Scientist: What is the target, and where does the binder sit?

Colleague: It is a NUDIX hydrolase from Luteipulveratus, possibly just one domain. The site spans helices, strands and loops, and is rich in acidic residues. Every structure and binding outcome here is computed, not measured.

Scientist: The target sequence is: MRSTVRVLLVDDQDRVLLFQDSDPGIDKTWWILPGGGIDPGESELDAVVREIDEETGLALGRAAVLGPLARRHVVHGYSDQVVDQDDAFYVARVATFEVSTVGFTPEEQVTIQQHRWWSRADVLAATDEIWPANLMDLWDLVGVTKAWPVVLDQVEESSVPASLGHHGAVQDR

The starting binder, a 63-residue helical minibinder, is: MPHRLRKAIRGYRRMAGILANARRRGGEVPPASIERAERALEAQAEYVEELYREWLEARRRAQ

The predicted pose of the binder on its target:
Amino acid sequence: MRSTVRVLLVDDQDRVLLFQDSDPGIDKTWWILPGGGIDPGESELDAVVREIDEETGLALGRAAVLGPLARRHVVHGYSDQVVDQDDAFYVARVATFEVSTVGFTPEEQVTIQQHRWWSRADVLAATDEIWPANLMDLWDLVGVTKAWPVVLDQVEESSVPASLGHHGAVQDR
Amino acid sequence: MPHRLRKAIRGYRRMAGILANARRRGGEVPPASIERAERALEAQAEYVEELYREWLEARRRAQ
Repeated sequence: MRSTVRVLLVDDQDRVLLFQDSDPGIDKTWWILPGGGIDPGESELDAVVREIDEETGLALGRAAVLGPLARRHVVHGYSDQVVDQDDAFYVARVATFEVSTVGFTPEEQVTIQQHRWWSRADVLAATDEIWPANLMDLWDLVGVTKAWPVVLDQVEESSVPASLGHHGAVQDR
Repeated sequence: MPHRLRKAIRGYRRMAGILANARRRGGEVPPASIERAERALEAQAEYVEELYREWLEARRRAQ
């Protein structure tokens, strides 16, 4: 089980930042919210601040981070593994800024193809796969703080369906 | 273990797994993409080793 934070960074033009992630083993891409795993002994808030600094270069103030607005369990099937993951979704409003990827590892520079600020119209018109698939629902929750946190249904979001791998039946170390 | 080192090791394992799968799938992945990923895996390994050495040195100085 992996615990993660995911962040709706909403700029002053009402756009959210997404990264285009990839599974090069199968030539598959999708767009994903910034975020990542929570370290041992790390709070969710600290993980949000750390991940945003690493992935964008933005020194996000703790006071600017609101949430969690939603929680979910997700199964991610990849070409090399299946990951069971608990997501906590946060939001922060930011001034428009230029994203810096100097904090990416060599692996991330290969697997993350690009980044883009998406408007609501962009998301609604998108033919590209976006994780979370219900991004618009989450974005609509930003102004509805009385509902926070919404516990979402368990879902699967995969580059390779979890059912196609030999998970638990085949040793892969 | 520091956060940066933990993340670097996880990235190395992920990239190694991606390459192993790409090699099993044959020609579905462009050769240039495999070559770039192989170079990135080597660079990631060097990054892991650098972070590991820095961690050990920092621990020695803190004693």

Each candidate alters the best binder so far, the parent sequence. Binder Lys7 forms salt bridges with target Glu54 and Glu108 and touches Thr105, while binder Arg14 pairs with target Asp21 and Glu107. Do Lys7 to Arg and Arg14 to Tyr together at least match the parent?

Colleague: No, the prediction falls short, with no reliable placement. Losing the charge at 14 may matter, but either substitution could be responsible.

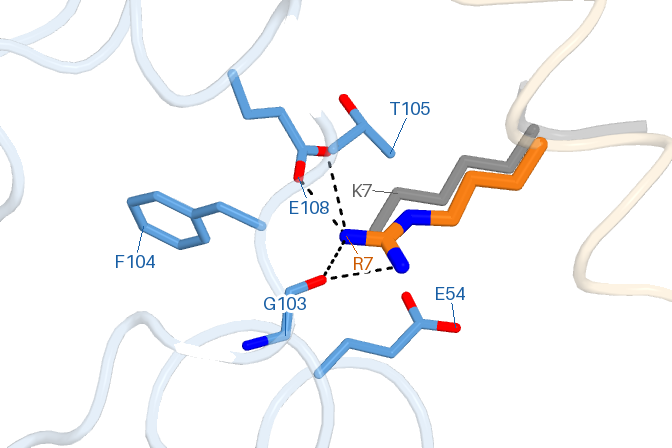
Binder Lys7 to Arg near target Glu54, Thr105 and Glu108, with the old side chain gray, the new one orange and target residues blue. Each close-up shows one of several predicted models, with close polar atoms joined by dashes; the text follows the consensus of the predictions, so the two can differ.

Scientist: Explain what Lys7 to Leu does alone, at that same acidic pair.

Colleague: It impairs predicted binding and leaves the pose uncertain. Leucine cannot form salt bridges, which probably matter here.

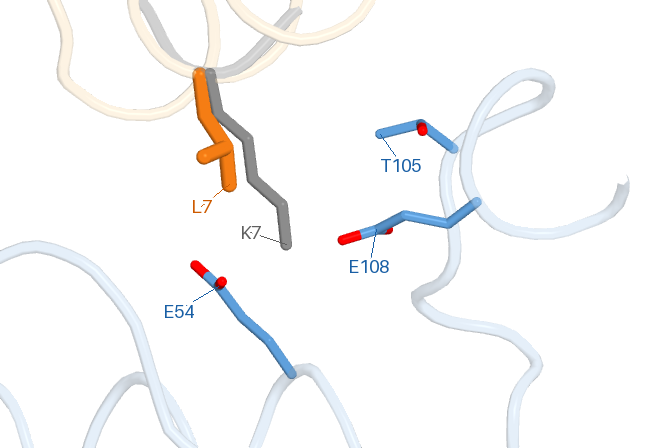
Lys7 to Leu, overlaid on the earlier pose, near target Glu54, Thr105 and Glu108.

Scientist: Binder Asn21 only grazes target Ser79. With Asn21 to Ser, would binding stay the same?

Colleague: No, it is predicted to increase. Serine rests against Ser79 and hydrogen-bonds to its backbone, perhaps because the shorter side chain fits closer. This becomes the parent sequence.

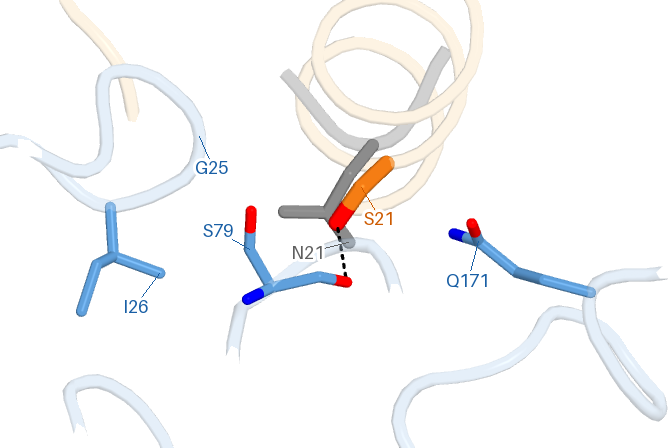
Asn21 to Ser near target Gly25, Ile26 and Ser79.

Scientist: Take Lys7 to Glu, at the acidic pair, with Met15 to Ser, where methionine touches target Glu107. True or false: the binder holds less well.

Colleague: True, far less well in the prediction, with no dependable pose. Glutamate probably repels the target's acids, though losing methionine's bulk may contribute.

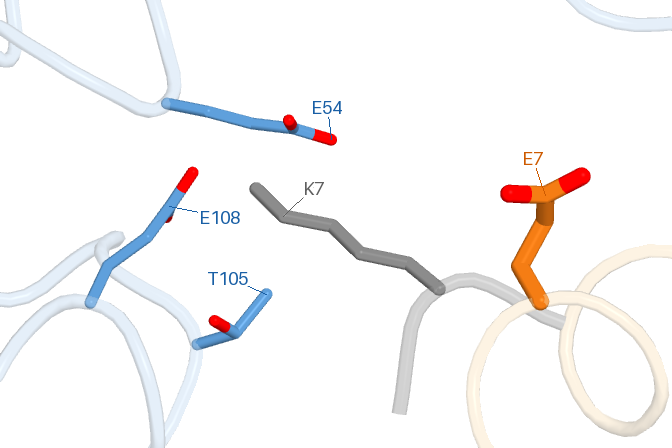
Lys7 to Glu near target Glu54, Thr105 and Glu108.

Scientist: Binder Glu42 has no stable contact, while Gln44 lies against target Glu107 and hydrogen-bonds to its backbone. Rank Glu42 to Arg plus Gln44 to Met against the parent.

Colleague: The parent is predicted to bind far more strongly, and the candidate has no trustworthy placement. Methionine's side chain cannot replace that hydrogen bond, which is one possible cause.

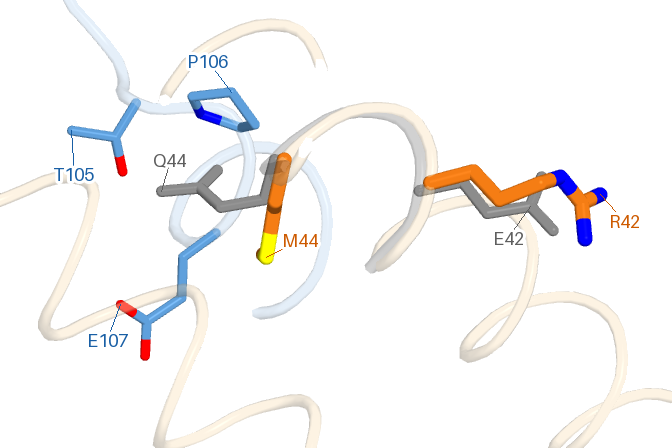
Gln44 to Met and Glu42 to Arg, with target Thr105, Pro106 and Glu107.

Scientist: Pro30, in the binder's loop, brushes target Asp27. Does Pro30 to Met reduce the hold?

Colleague: Yes, the modelled hold is reduced. Methionine finds no lasting contact, and binder Arg14 leaves target Tyr78 and Asp80 for Glu107. Proline's rigidity may help position the helices.

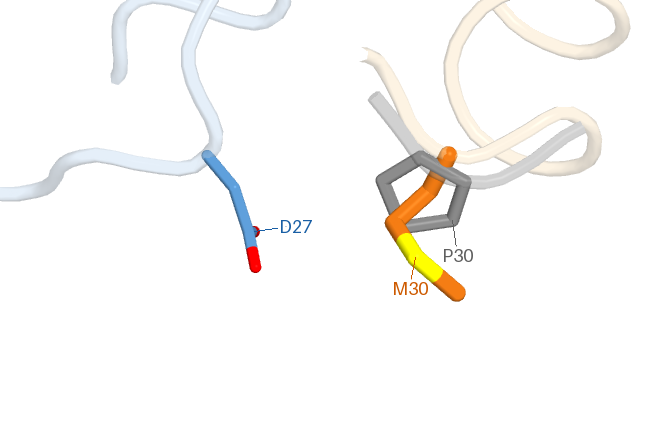
Pro30 to Met near target Asp27.

Scientist: Binder Gly11 skims target Glu107, and the parent's Arg14 touches target Tyr78 and salt-bridges to Asp80. Does Gly11 to Lys with Arg14 to Ala meet the parent's standard?

Colleague: No, it is predicted to fall far short, without a credible pose. Alanine gives up the salt bridge and lysine may crowd the interface, but the effects cannot be separated.

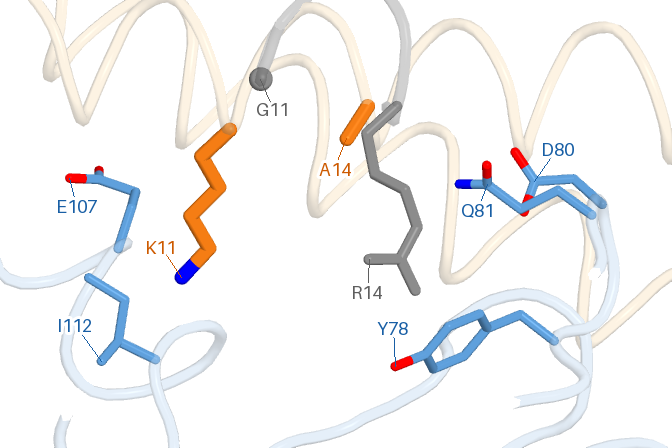
Arg14 to Ala and Gly11 to Lys near target Tyr78, Asp80, Gln81 and Glu107.

Scientist: Binder His3 hydrogen-bonds to target Asp39, Arg50 and Glu54. What does His3 to Arg do, together with Arg14 to Leu beside target Asp80?

Colleague: It greatly impairs predicted binding, and the placement is unclear. Arginine may be too long for that polar cluster or be repelled by Arg50, and leucine cannot pair with Asp80.

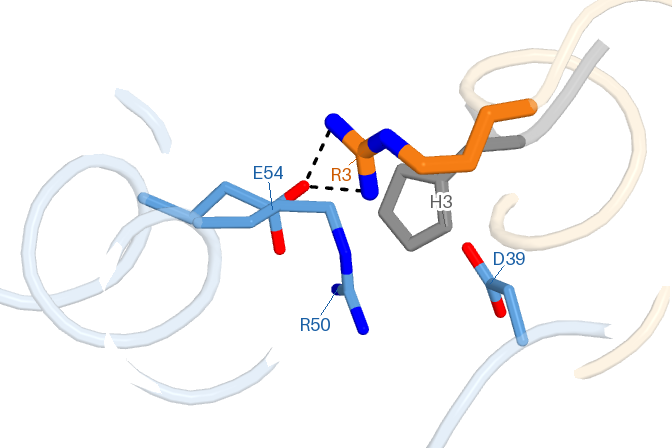
His3 to Arg near target Asp39, Arg50 and Glu54.

Scientist: Binder Ile18 touches target Pro24 and Asp80, and binder Ser33 just reaches target Asp27. Would Ile18 to Phe with Ser33 to Asn leave binding unchanged?

Colleague: No, predicted binding rises greatly. Phenylalanine adds contact with target Asp23, and asparagine hydrogen-bonds to Asp27. Binder Arg14, Ala22 and Val29 gain contacts with target Gln81, Gly25 and Ile26 respectively, though binder Ser21 loses its hydrogen bond. Either substitution might seat the binder better, and both enter the parent sequence.

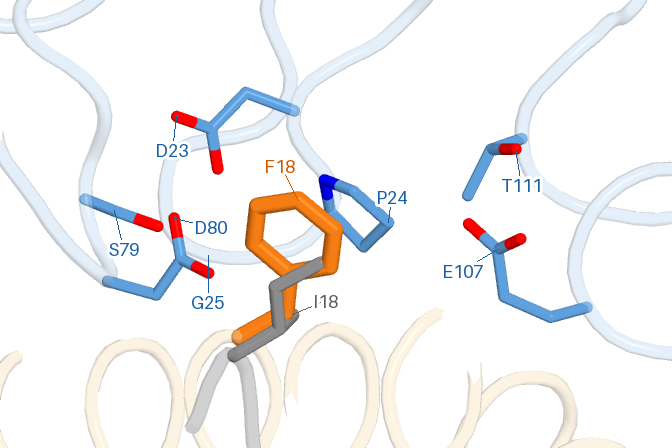
Ile18 to Phe near target Asp23, Pro24 and Asp80.

Scientist: Binder Arg10 sits against the like-charged target Arg2, and binder Tyr47 lies on target Thr105 and Pro106. True or false: Arg10 to Ile with Tyr47 to Trp weakens binding.

Colleague: True, and the predicted loss is large. Isoleucine makes no stable contact, tryptophan keeps only Thr105, and binder Gln44 loses its packing against target Glu107, although binder Phe18 reaches target Thr111. The larger ring may fit poorly, and removing the repulsion does not rescue the pair.

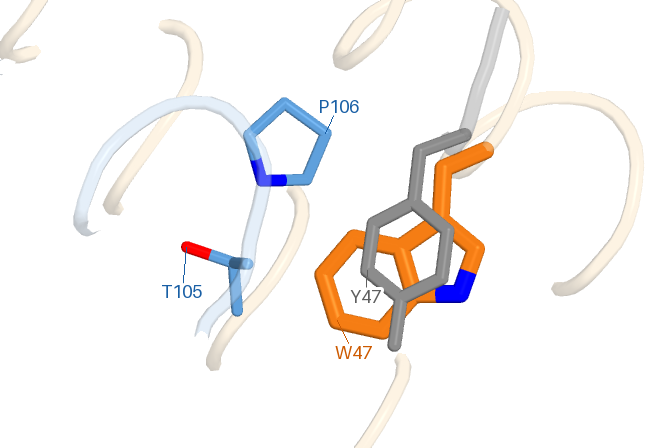
Tyr47 to Trp near target Thr105 and Pro106.

Scientist: Binder Arg6 salt-bridges to target Asp39 and touches Pro40, while binder Ala22 meets target Gly25. Which binds more strongly, the parent or Arg6 to Met with Ala22 to Tyr?

Colleague: The parent, by a wide predicted margin, and the candidate finds no convincing pose. Methionine lacks the charge, and tyrosine may be too big so near the target's backbone.

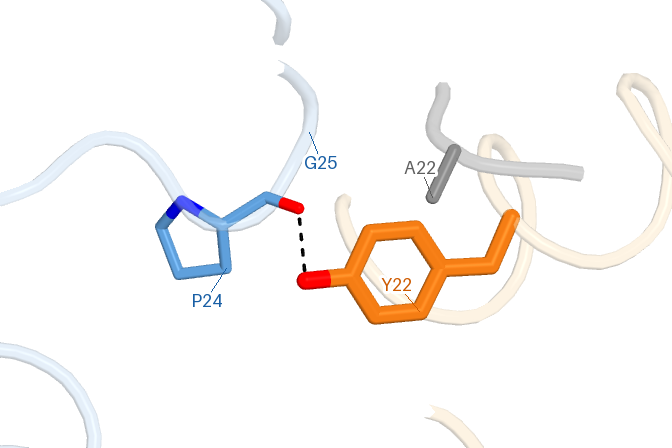
Ala22 to Tyr near target Pro24 and Gly25.

Scientist: At those same contacts with target Asp39 and Glu107, does Arg6 to Tyr with Gln44 to Asn loosen the hold?

Colleague: Yes, the computed hold weakens. Asparagine keeps the backbone hydrogen bond and also touches target Pro106, whereas tyrosine has no steady partner. That suggests the lost salt bridge, without proving it.

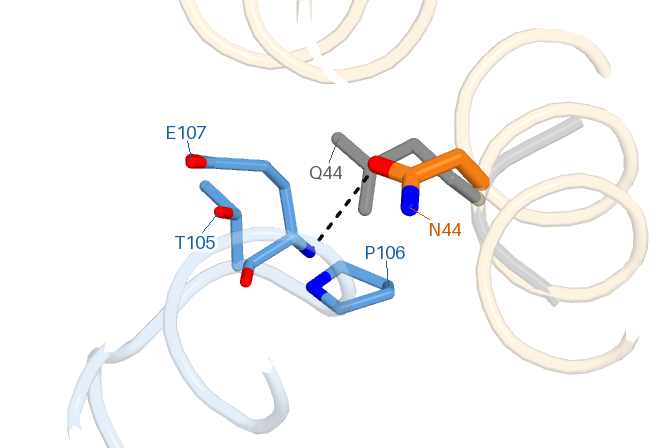
Gln44 to Asn near target Thr105, Pro106 and Glu107.

Scientist: Binder Arg4 has no regular contact, and Phe18 touches target Asp23, Pro24 and Asp80. Is Arg4 to Lys with Phe18 to Ser at least as good as the parent?

Colleague: Yes, it is predicted to surpass it, and both are carried forward. Lysine makes no stable contact, serine keeps only Pro24, and binder Met15 now reaches Pro24 too. These contacts do not readily explain the gain, but a ring at 18 seems unnecessary.

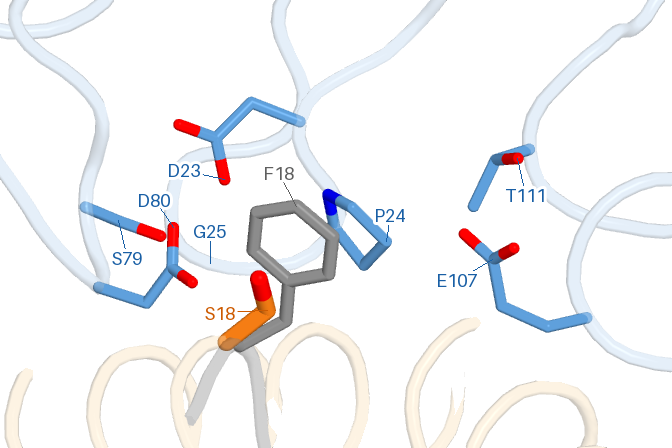
Phe18 to Ser near target Asp23, Pro24 and Asp80.

Scientist: Binder Pro30 now rests on target Asp27. What does Pro30 to Phe do?

Colleague: It severely impairs modelled binding. Phenylalanine still touches Asp27, but binder Arg25 loses target Gly25 and Ile26, and binder Lys7 loses target Thr105. As with methionine, replacing proline seems to disturb contacts well beyond the loop.

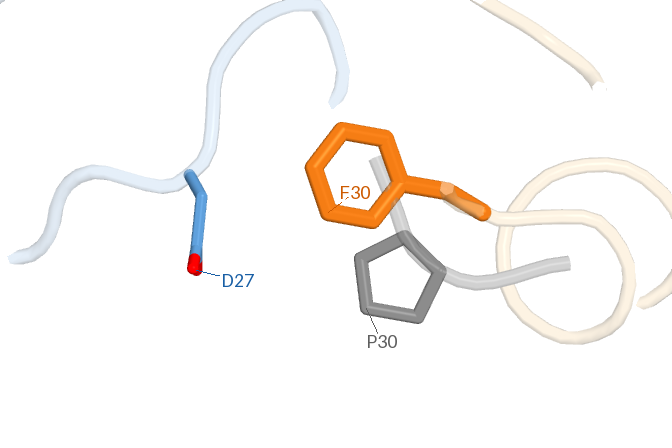
Pro30 to Phe near target Asp27.

Scientist: Binder Arg14 lies along target Tyr78, Asp80 and Gln81. If Arg14 to Ser were the only difference, would binding remain the same?

Colleague: No, it is expected to decrease. Serine hydrogen-bonds to Asp80, but the salt bridge and packing disappear, and binder Arg10 loses its packing against target Arg2. Arginine's reach and charge both appear useful.

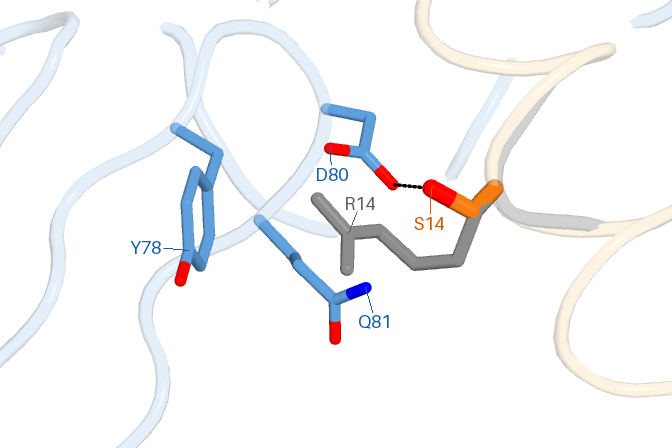
Arg14 to Ser near target Tyr78, Asp80 and Gln81.

Scientist: True or false: Tyr47 to Phe, over target Thr105 and Pro106, lowers binding.

Colleague: False, it is predicted to bind about as well. Phenylalanine keeps both contacts, so the hydroxyl looks dispensable. The parent retains tyrosine.

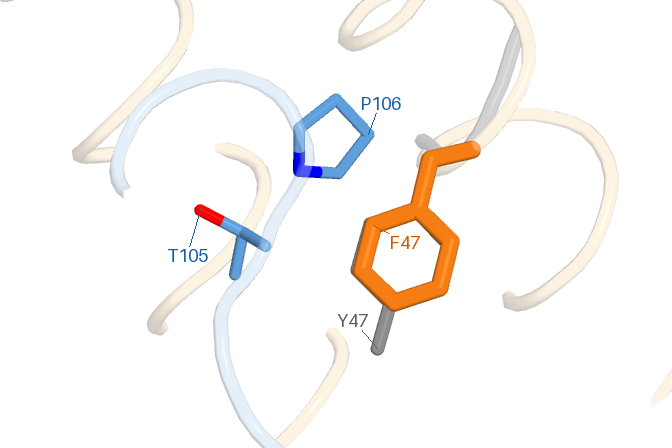
Tyr47 to Phe near target Thr105 and Pro106.

Scientist: Binder Ser21 touches target Ser79, and binder Val29 touches target Ile26 and Asp27. How does Ser21 to His with Val29 to Thr rank?

Colleague: It looks about equivalent in the prediction, so the parent stays. Histidine reaches target Gly25 and hydrogen-bonds to Ser79's backbone, and binder Ser18 also bonds to Ser79. However, threonine has no stable contact, binder Arg6 loses its salt bridge, and binder Arg25 loses its hydrogen bond to Gly25. Gains and losses may cancel.

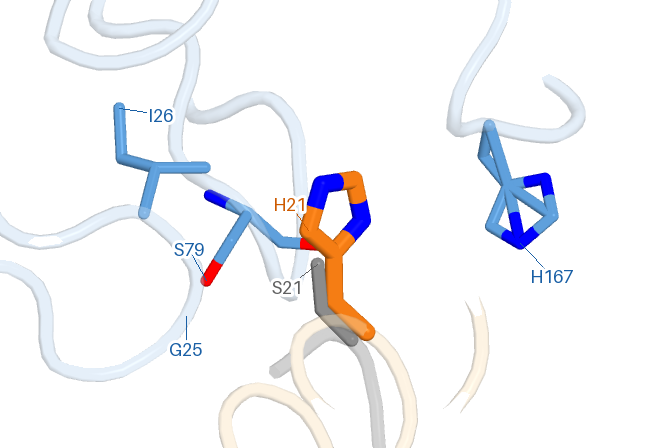
Ser21 to His near target Gly25, Ile26 and Ser79.

Scientist: Take Ala22 to Leu, against target Gly25, with Tyr47 to Arg, over target Thr105 and Pro106. Is the hold reduced?

Colleague: Yes, sharply in the prediction, with no reliable pose. Leucine may crowd the target's loop, and arginine lacks the aromatic ring. Either could explain it.

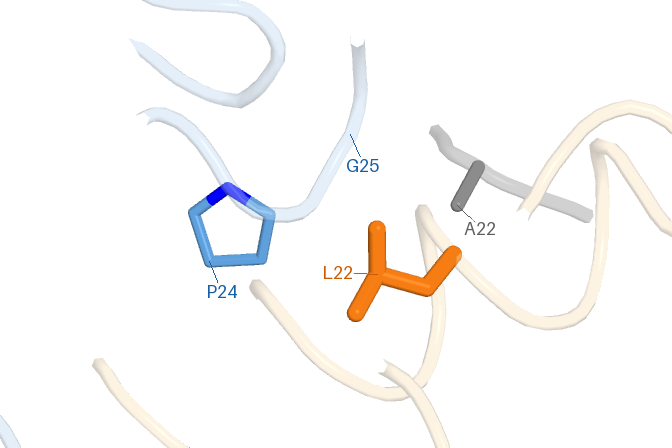
Ala22 to Leu near target Pro24 and Gly25.

Scientist: Does Ser21 to Leu, beside target Ser79, with Pro30 to Val, beside target Asp27, keep up with the parent?

Colleague: No, it is predicted to fall far behind. Leucine still touches Ser79 and binder Ser18 gains a hydrogen bond there, but valine has no lasting contact. Binder Lys7, Met15 and Val29 lose target Thr105, Pro24 and Ile26 respectively. This resembles the other proline replacements, though leucine may share responsibility.

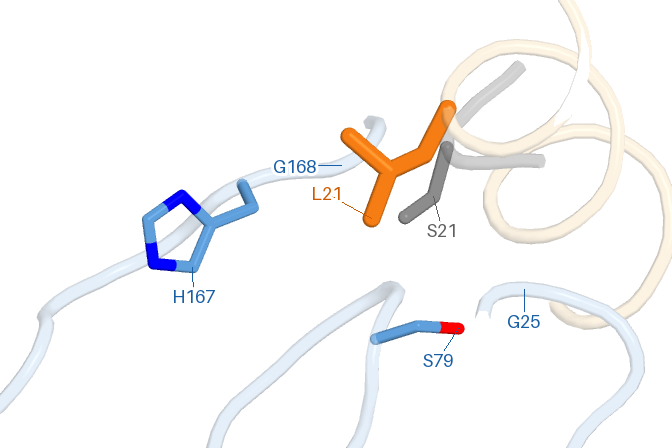
Ser21 to Leu near target Gly25, Ser79 and His167.

Scientist: Which design comes out best overall?

Colleague: The one carrying Arg4 to Lys, Ile18 to Ser, Asn21 to Ser and Ser33 to Asn. It is predicted to bind far better than the start, with a confidently modelled interface.

Its sequence is: MPHKLRKAIRGYRRMAGSLASARRRGGEVPPANIERAERALEAQAEYVEELYREWLEARRRAQ

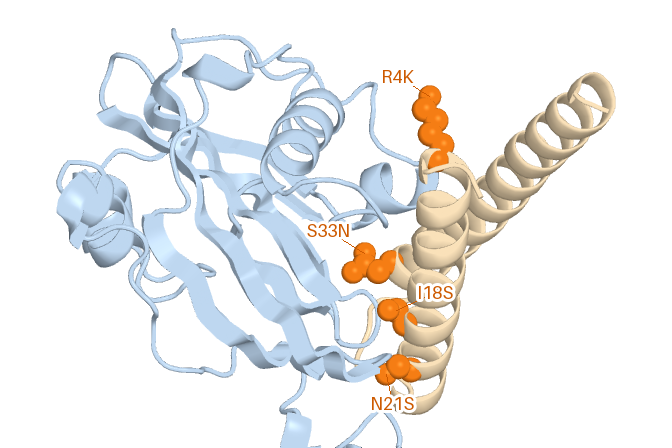
The final complex, with the target pale blue, the binder pale orange and side chains that differ from the start shown as orange spheres.

Scientist: What does this target want from a binder?

Colleague: The predictions favor positive side chains facing its acids: binder Lys7 at target Glu54 and Glu108, Arg14 at Asp80 and, less certainly, Arg6 at Asp39. Polar contacts come from binder His3 at target Asp39, Arg50 and Glu54, Asn33 at Asp27, and Gln44 at Glu107's backbone, though none was tested alone.

They also favor tyrosine or phenylalanine at binder position 47, over target Thr105 and Pro106, and proline at 30. Small residues suit binder positions 18, 21 and 22 along the target's loops, although Phe18 and His21 can be accommodated. They argue against removing the charges at 7 and 14, replacing Pro30 and, more tentatively, adding bulk at 22 or 47.